# Reading mutations in a nanobody against ribosomal protein eL22

The target is large ribosomal subunit protein eL22 from Schizosaccharomyces pombe.

Target sequence: MVKKNTKVSNKYIIDATAAVNDKIFDVAAFEKYLIDRIKVDGKTGNLGSSVVVSREGSSKIAVIAHIDFSGRYLKYLTKKFLKKHSLRDWLRVVSTKKGVYELRYYNVVVGNDEEEQ

Starting nanobody, numbered sequentially along the chain: EVQLVESGGGLVKPGGSLRLSCAASGRSISDYNMAWFRQAPGKEREFVSAIFQIGIIRYADSVKGRFTISRDNAKNSLYLQMNSLRAEDTAVYYCAAGSEPRLSTRPSDFDYWGQGTLVTVSS

Computed backbone of the complex, before any changes:
Amino acid sequence: MVKKNTKVSNKYIIDATAAVNDKIFDVAAFEKYLIDRIKVDGKTGNLGSSVVVSREGSSKIAVIAHIDFSGRYLKYLTKKFLKKHSLRDWLRVVSTKKGVYELRYYNVVVGNDEEEQ
Amino acid sequence: EVQLVESGGGLVKPGGSLRLSCAASGRSISDYNMAWFRQAPGKEREFVSAIFQIGIIRYADSVKGRFTISRDNAKNSLYLQMNSLRAEDTAVYYCAAGSEPRLSTRPSDFDYWGQGTLVTVSS
């Protein structure tokens, strides 16, 4: 455990563009959920200036952490939100690059039934 | 389970409008992914539009901007408003229902089907 991440560059993005465009994902409700549920020093409601949750445009959430804060923890909270809102069967949380997560639909199938004959 | 009956087909001139209805019985359409498909003579059945359980709406590229899918849960009915109709829209139109939480436009992913209603677009 020699790595200590205390830089402001602990910026995470959750990109919900596809689901927001389909009007099934409420970015404002998600922002509030993260503000209410992220624990700092073992306690919720304790963000202060240590963790900043904000919107980036109409379909993305930014989380800037000035403390030890893992992307895995953010992914976990995002999945919990999806389950709470009955979206977990439809959306998965995919890491597209370091610190960036995208909400993608499971099993998107587009096309006709050419395979039927 | 769910039974589907389409209506509202007919003969219409190019540029005209037509509204298709799909009356469901046995089960609530809110439990299903609902879709319209069509099949022209000699062609494979093709996707037209869907409204999925969670409210997501999809259209085939060929009908975007001209067709509008909607549902009325109180009347247990699915609708397709067809505007700016073209000769190539001539087909038998089918109402379909599927229960899987899947964004699919493939006919084999829909379990229940109506018998179809004919739409003819002709001068």
């Amino acid at each position: 455990m020699v790595k200590k991440n205390t830089k402001v560059s602990n910026k995470y993005i959750i990109d919900a563009t596809a689901a927001v465009n389909d009007k099934i994902f409420d970015v404002a409700a998600f922002e509030k959920y993260l503000i209410d549920r992220i624990k700092v020093d073992g306690k919720t409601g304790n963000l202060g200036s240590s963790v900043v949750v904000s919107r980036e445009g109409s379909s993305k959430i930014a989380v800037i952490a000035h403390i030890d804060f893992s992307g895995r923890y953010l992914k976990y909270l995002t999945k919990k939100f999806l389950k709470k809102h009955s979206l977990r069967d439809w959306l998965r949380v995919v890491s597209t690059k370091k610190g960036v997560y995208e909400l993608r639909y499971y099993n998107v199938v587009v096309g006709n039934d050419e395979e039927e004959q | 389970e769910v039974q589907l009956v389409e209506s509202g087909g007919g003969l219409v001139k190019p540029g005209g409008s037509l509204r298709l209805s799909c009356a469901a019985s046995g089960r609530s359409i809110s439990d299903y992914n609902m879709a319209w498909f069509r099949q022209a003579p000699g062609k494979e059945r093709e996707f037209v539009s869907a409204i999925f359980q969670i409210g997501i709406i999809r259209y085939a590229d060929s009908v975007k901007g001209r067709f509008t899918i909607s549902r009325d849960n109180a009347k247990n009915s699915l609708y397709l408003q067809m505007n700016s109709l073209r000769a190539e829209d001539t087909a038998v139109y089918y109402c379909a229902a599927g229960s899987e939480p899947r964004l699919s436009t493939r006919p084999s992913d829909f379990d229940y089907w109506g018998q179809g209603t004919l739409v003819t677009v002709s001068s």

All structures and binding effects here are inferred by computation rather than observed.

## Tyrosine in place of Leu103

Q: Binder Leu103, in CDR3, rests against target Trp90, Tyr105 and Val108 and shares a backbone hydrogen bond with target Val109. With tyrosine here, would the complex be more or less stable?

A: Less stable, by prediction, so leucine stays. The mutant has no reliable pose, though the larger ring plausibly crowds this hydrophobic patch.

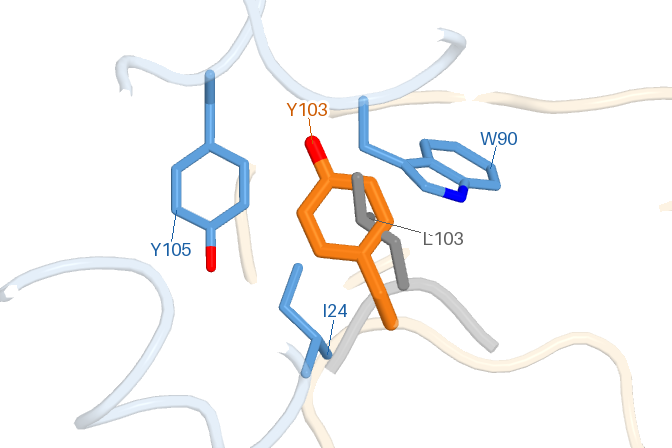
Tyrosine (orange) in place of Leu103 (gray), with target Ile24, Trp90 and Tyr105 (blue) and the old binder overlaid on the new pose. The close-ups each come from a single predicted structure, whose polar contacts are dashed; the description keeps to bonds found in a majority of the models.

## Leucine in place of Phe52

Q: Binder Phe52, in CDR2, lies against target Trp90. True or false: leucine here would cost some binding.

A: True, predicted binding drops, and phenylalanine stays. The new contacts are uncertain, but the tryptophan may prefer a broad aromatic partner.

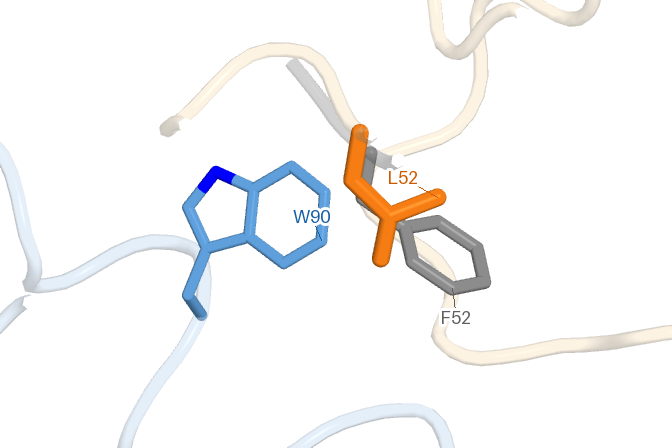
Leucine in place of Phe52, with target Trp90.

## Tyrosine in place of Pro107

Q: Binder Pro107, in CDR3, touches target Asp113. What does tyrosine here do to affinity?

A: Nothing meaningful; predicted affinity holds steady, and proline stays. Tyrosine keeps the contact, and binder Glu44 gains a hydrogen bond to target Asn112 without evident benefit.

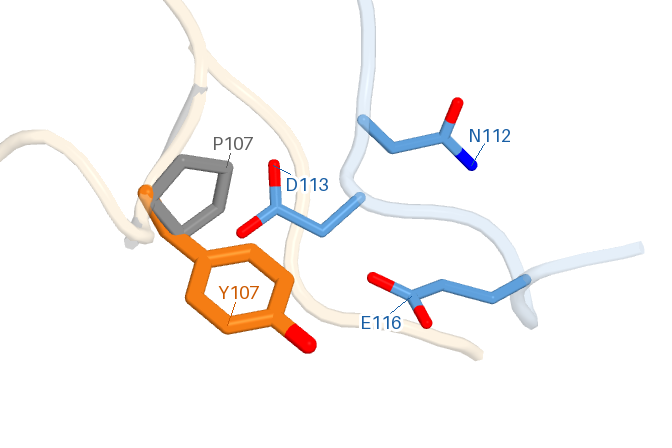
Tyrosine in place of Pro107, with target Asn112, Asp113 and Glu116.

## Glycine in place of Pro101

Q: Binder Pro101, in CDR3, sits against target Asp89 and Trp90. Would skipping the glycine mutant mean missing a better binder?

A: No, modelled binding declines slightly, so proline remains. No dependable pose emerges; glycine may loosen the loop and remove packing surface.

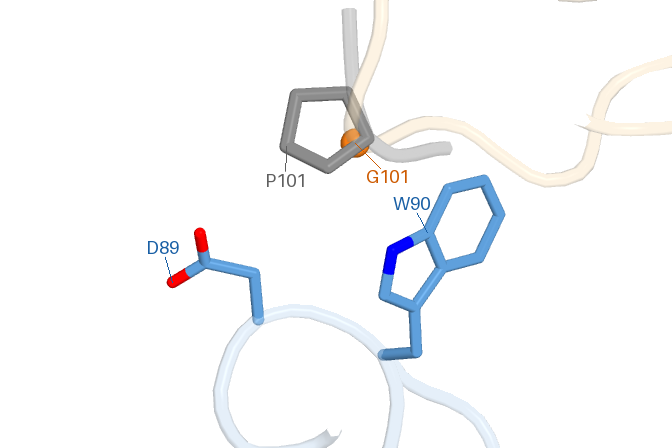
Glycine in place of Pro101, with target Asp89 and Trp90.

## Threonine, proline and aspartate in place of Ser28, Gln53 and Gly55

Q: Binder Ser28 (CDR1) and Gly55 (CDR2) make no lasting target contact, while Gln53 (CDR2) grazes target Trp90. Would these three mutations be an upgrade?

A: No, the prediction is more of a wash, and none is kept. Binder Pro53 packs against target Trp90, and binder Leu103 gains a backbone hydrogen bond to target Asn107. However, contacts with target Asp22, Asp89 and Gly111 are lost, perhaps offsetting the gains.

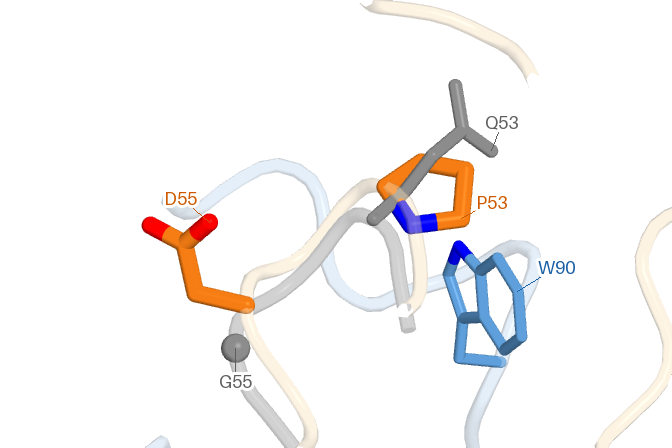
Proline and aspartate in place of Gln53 and Gly55, with target Trp90.

## Glutamine in place of Arg102

Q: Binder Arg102, in CDR3, brushes target Trp90 and Asn107. Pick the word for binding with glutamine here: stronger or weaker?

A: Neither; computed binding is about equal, and the starting design remains the running best. Glutamine touches the same residues just as lightly. Nearby gains, including a backbone hydrogen bond from binder Leu103 to target Asn107, bring no clear advantage.

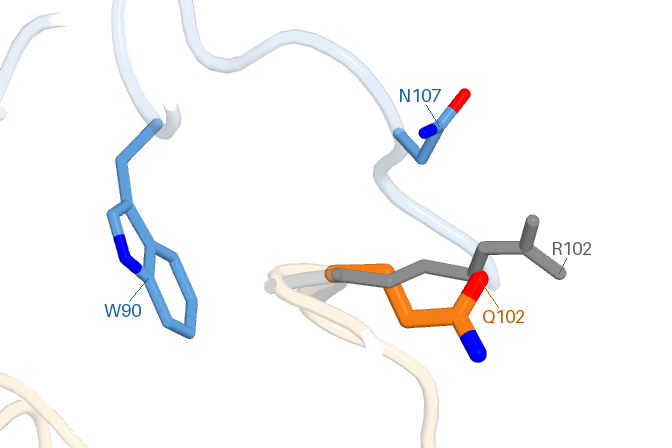
Glutamine in place of Arg102, with target Trp90 and Asn107.

## Valine in place of Arg106

Q: Binder Arg106, in CDR3, leans on target Val109. Would valine here make the complex more or less stable?

A: Less stable, as modelled, so arginine stays. The pose is uncertain, but short, branched valine may lack the reach of arginine's hydrocarbon stem.

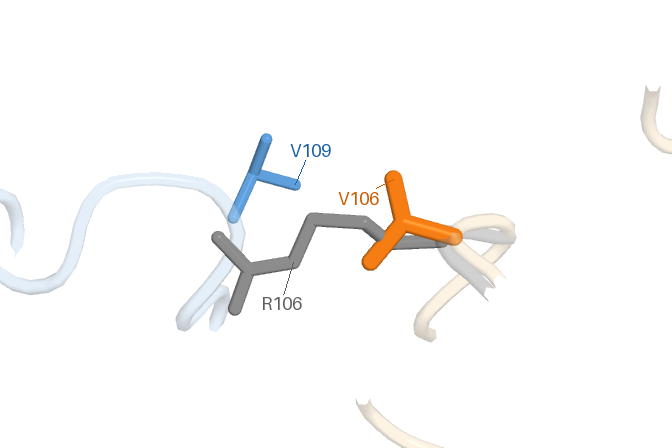
Valine in place of Arg106, with target Val109 and the old binder overlaid on the new pose.

## Valine in place of Ile56

Q: Binder Ile56, in CDR2, nestles against target Asp22, Ile24 and Tyr105. True or false: valine here would cost some binding.

A: False; predicted binding improves, and this mutant becomes the running best. Valine touches the same residues, so contacts alone do not explain the gain. Being one carbon smaller, it may fit more comfortably.

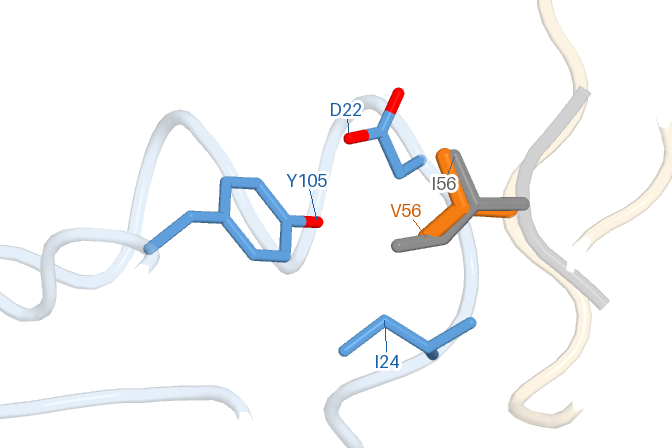
Valine in place of Ile56, with target Asp22, Ile24 and Tyr105.

## Lysine, proline and arginine in place of Gln53, Ile54 and Glu100

Q: In the running best, CDR2's Gln53 and Ile54 both meet target Trp90, and Ile54 also reaches target Leu87. Binder Glu100, in CDR3, skims the same tryptophan. What do these mutations do to affinity?

A: They raise predicted affinity, and all three join the running best. Binder Pro54 contacts target Ile24 and Trp90, while binder Lys53 and Arg100 only graze the tryptophan. Binder Leu103 gains a backbone hydrogen bond to target Asn107. Proline may steady CDR2, but no single mutation can take the credit.

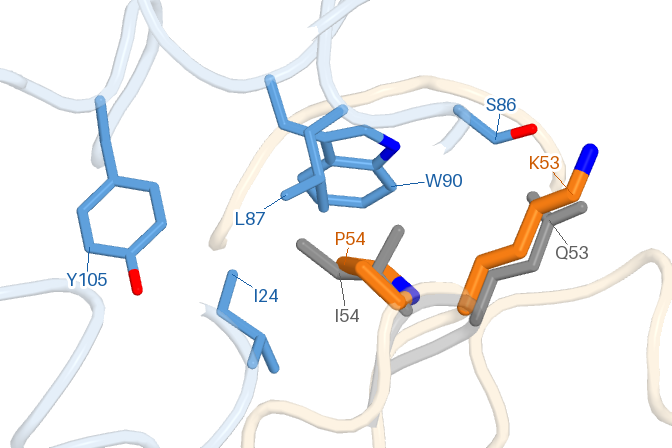
Proline and lysine in place of Ile54 and Gln53, with target Ile24, Leu87, Trp90 and Tyr105.

## Glycine, arginine and serine in place of Pro101, Thr105 and Asp109

Q: In CDR3, binder Pro101 contacts target Asp89 and Trp90, binder Thr105 hydrogen-bonds to the backbone of target Val109 and Gly111, and binder Asp109 brushes target Val109. Would omitting this triple mutant mean missing a better binder?

A: No, predicted binding declines, and none is kept. The pose shifts: binder Gly101 hardly reaches its partners, Arg105 has no stable contact, and Leu103 loses its hold on target Asn107 and Val108. A new salt bridge between binder Arg100 and target Asp113 apparently cannot compensate.

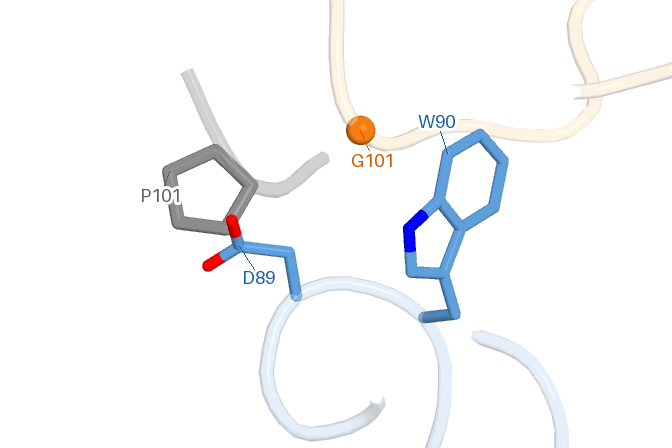
Glycine in place of Pro101, with target Asp89 and Trp90.

## Tyrosine in place of Asn33

Q: Binder Asn33, in CDR1, sits against target Trp90. Suppose tyrosine is swapped in. Would that be an upgrade?

A: No, it is a large predicted downgrade, and asparagine stays. No trustworthy pose results; there may be too little room for another ring beside the tryptophan.

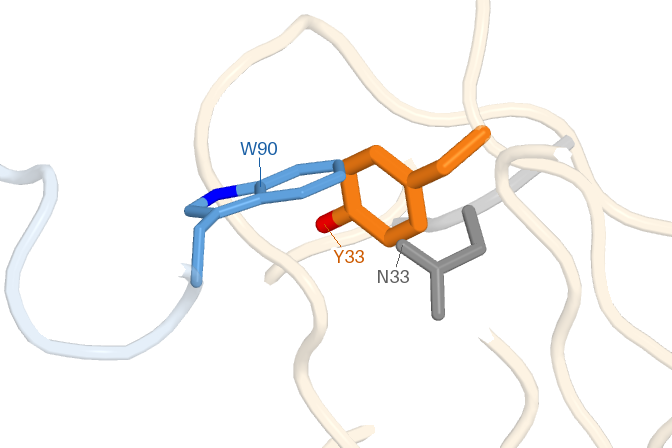
Tyrosine in place of Asn33, with target Trp90.

## Arginine in place of Pro101

Q: Binder Pro101 rests on target Asp89 and Trp90. With arginine here, is binding stronger or weaker?

A: Weaker, by prediction, so proline stays. Arginine forms a salt bridge with target Asp89 but leaves Trp90. Binder Phe52 also loses that tryptophan, and binder Pro54 loses target Ile24. Alongside the glycine result, this suggests that proline's compact, rigid ring matters more than charge pairing.

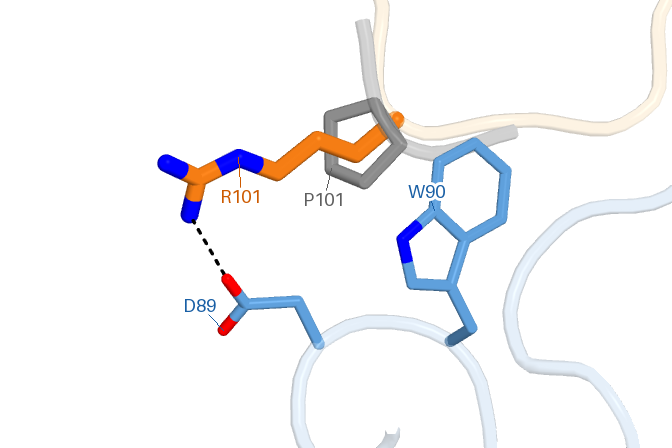
Arginine in place of Pro101, with target Asp89 and Trp90.

## Methionine in place of Gly55

Q: Binder Gly55, in CDR2, lightly touches target Asp22 and Ile24. With methionine here, would the complex be more or less stable?

A: Far less stable, as computed, and glycine stays. The pose is unresolved. Aspartate is tolerated here in an earlier triple mutant, so the trouble may be methionine's bulk or a need for glycine beside the new Pro54.

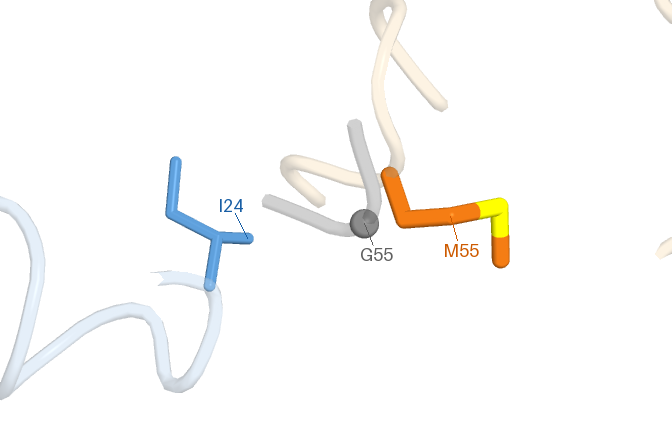
Methionine in place of Gly55, with target Ile24.

## Arginine, glutamine and leucine in place of Lys53, Arg102 and Thr105

Q: Binder Lys53 grazes target Trp90, binder Arg102 now lies against target Asn107, and binder Thr105 hydrogen-bonds to target Val109 and Gly111. True or false: these mutations would cost some binding.

A: Probably true, by prediction, and none is kept. Binder Arg53 packs against target Trp90, while binder Gln102 makes only glancing contacts. Binder Leu105 keeps the backbone bond to target Val109 and meets Val110, but hydrogen bonds to target Gly111 and Asn107 disappear, perhaps outweighing the added packing.

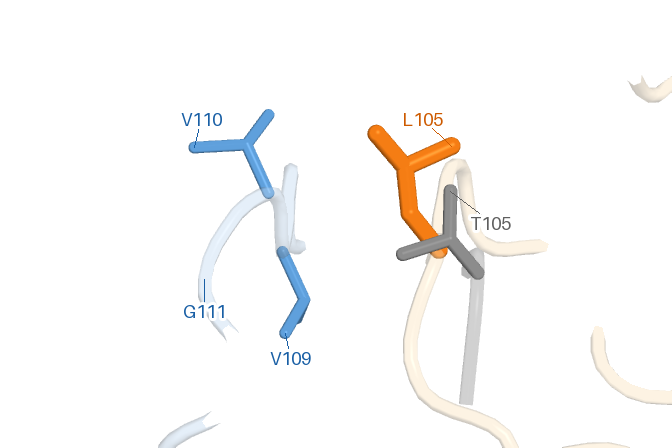
Leucine in place of Thr105, with target Val109, Val110 and Gly111.

## Glutamine in place of Arg102, in a different background

Q: Binder Arg102 contacts target Asn107 in the running best. What does glutamine alone do to affinity now?

A: It raises predicted affinity and joins the running best. The contact is unchanged and does not explain the gain. This mutation is neutral in the starting design, so context seems to matter: with binder Lys53 and Arg100 present, shedding a positive charge may help.

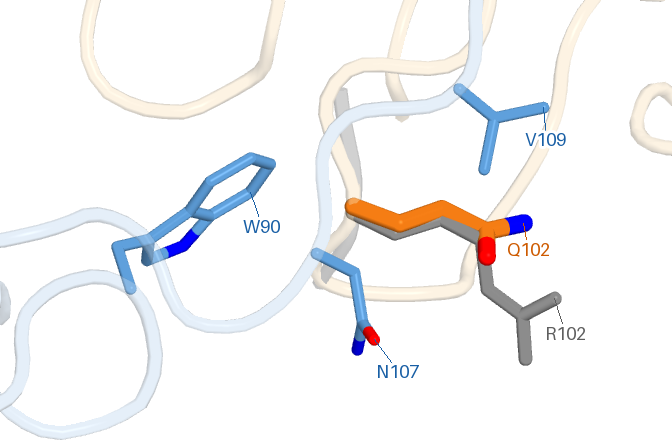
Glutamine in place of Arg102, with target Trp90, Asn107 and Val109.

## Arginine in place of Thr105

Q: Binder Thr105 hydrogen-bonds to the backbone of target Val109 and Gly111. Would passing over the arginine mutant mean missing a better binder?

A: No, modelled binding declines, and threonine stays. Like leucine, arginine keeps the bond to target Val109 and touches Val110 but loses Gly111, suggesting that threonine's small hydroxyl-bearing side chain matters. Binder Asp61 also approaches target Asp113, where like charges may repel.

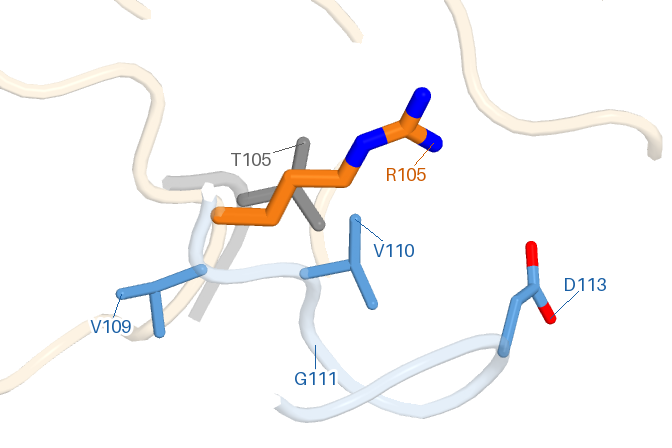
Arginine in place of Thr105, with target Val109, Val110, Gly111 and Asp113.

## What this target wants from a binder

The best design carries valine in place of Ile56, lysine in place of Gln53, proline in place of Ile54, arginine in place of Glu100 and glutamine in place of Arg102. It is predicted to bind far better than the start, with a confidently modelled interface.

Final sequence: EVQLVESGGGLVKPGGSLRLSCAASGRSISDYNMAWFRQAPGKEREFVSAIFKPGVIRYADSVKGRFTISRDNAKNSLYLQMNSLRAEDTAVYYCAAGSRPQLSTRPSDFDYWGQGTLVTVSS

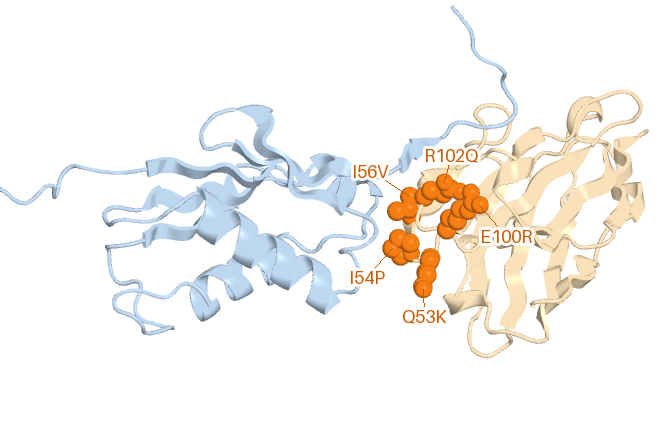
The final complex, with the target pale blue, the binder pale orange and side chains that differ from the start as orange spheres.

The predictions favor surrounding target Trp90 with closely fitting binder side chains: aromatic Phe52, rigid Pro54 and Pro101, and aliphatic Leu103. Compact binder Val56 suits target Asp22, Ile24 and Tyr105, while binder Arg58 forms a salt bridge with that aspartate.

They also favor CDR3 pairing its backbone with target Asn107 and Val109 through binder Leu103 and Thr105. Along this stretch, the binder does best with threonine at 105 to reach target Gly111, long arginine at 106 and, in the final background, neutral glutamine at 102.

The predictions argue against bulky replacements at binder positions 33, 55, 103 and 105, and against giving up the rings at 52 and 101. They also disfavor gaining a salt bridge at the expense of packing around target Trp90.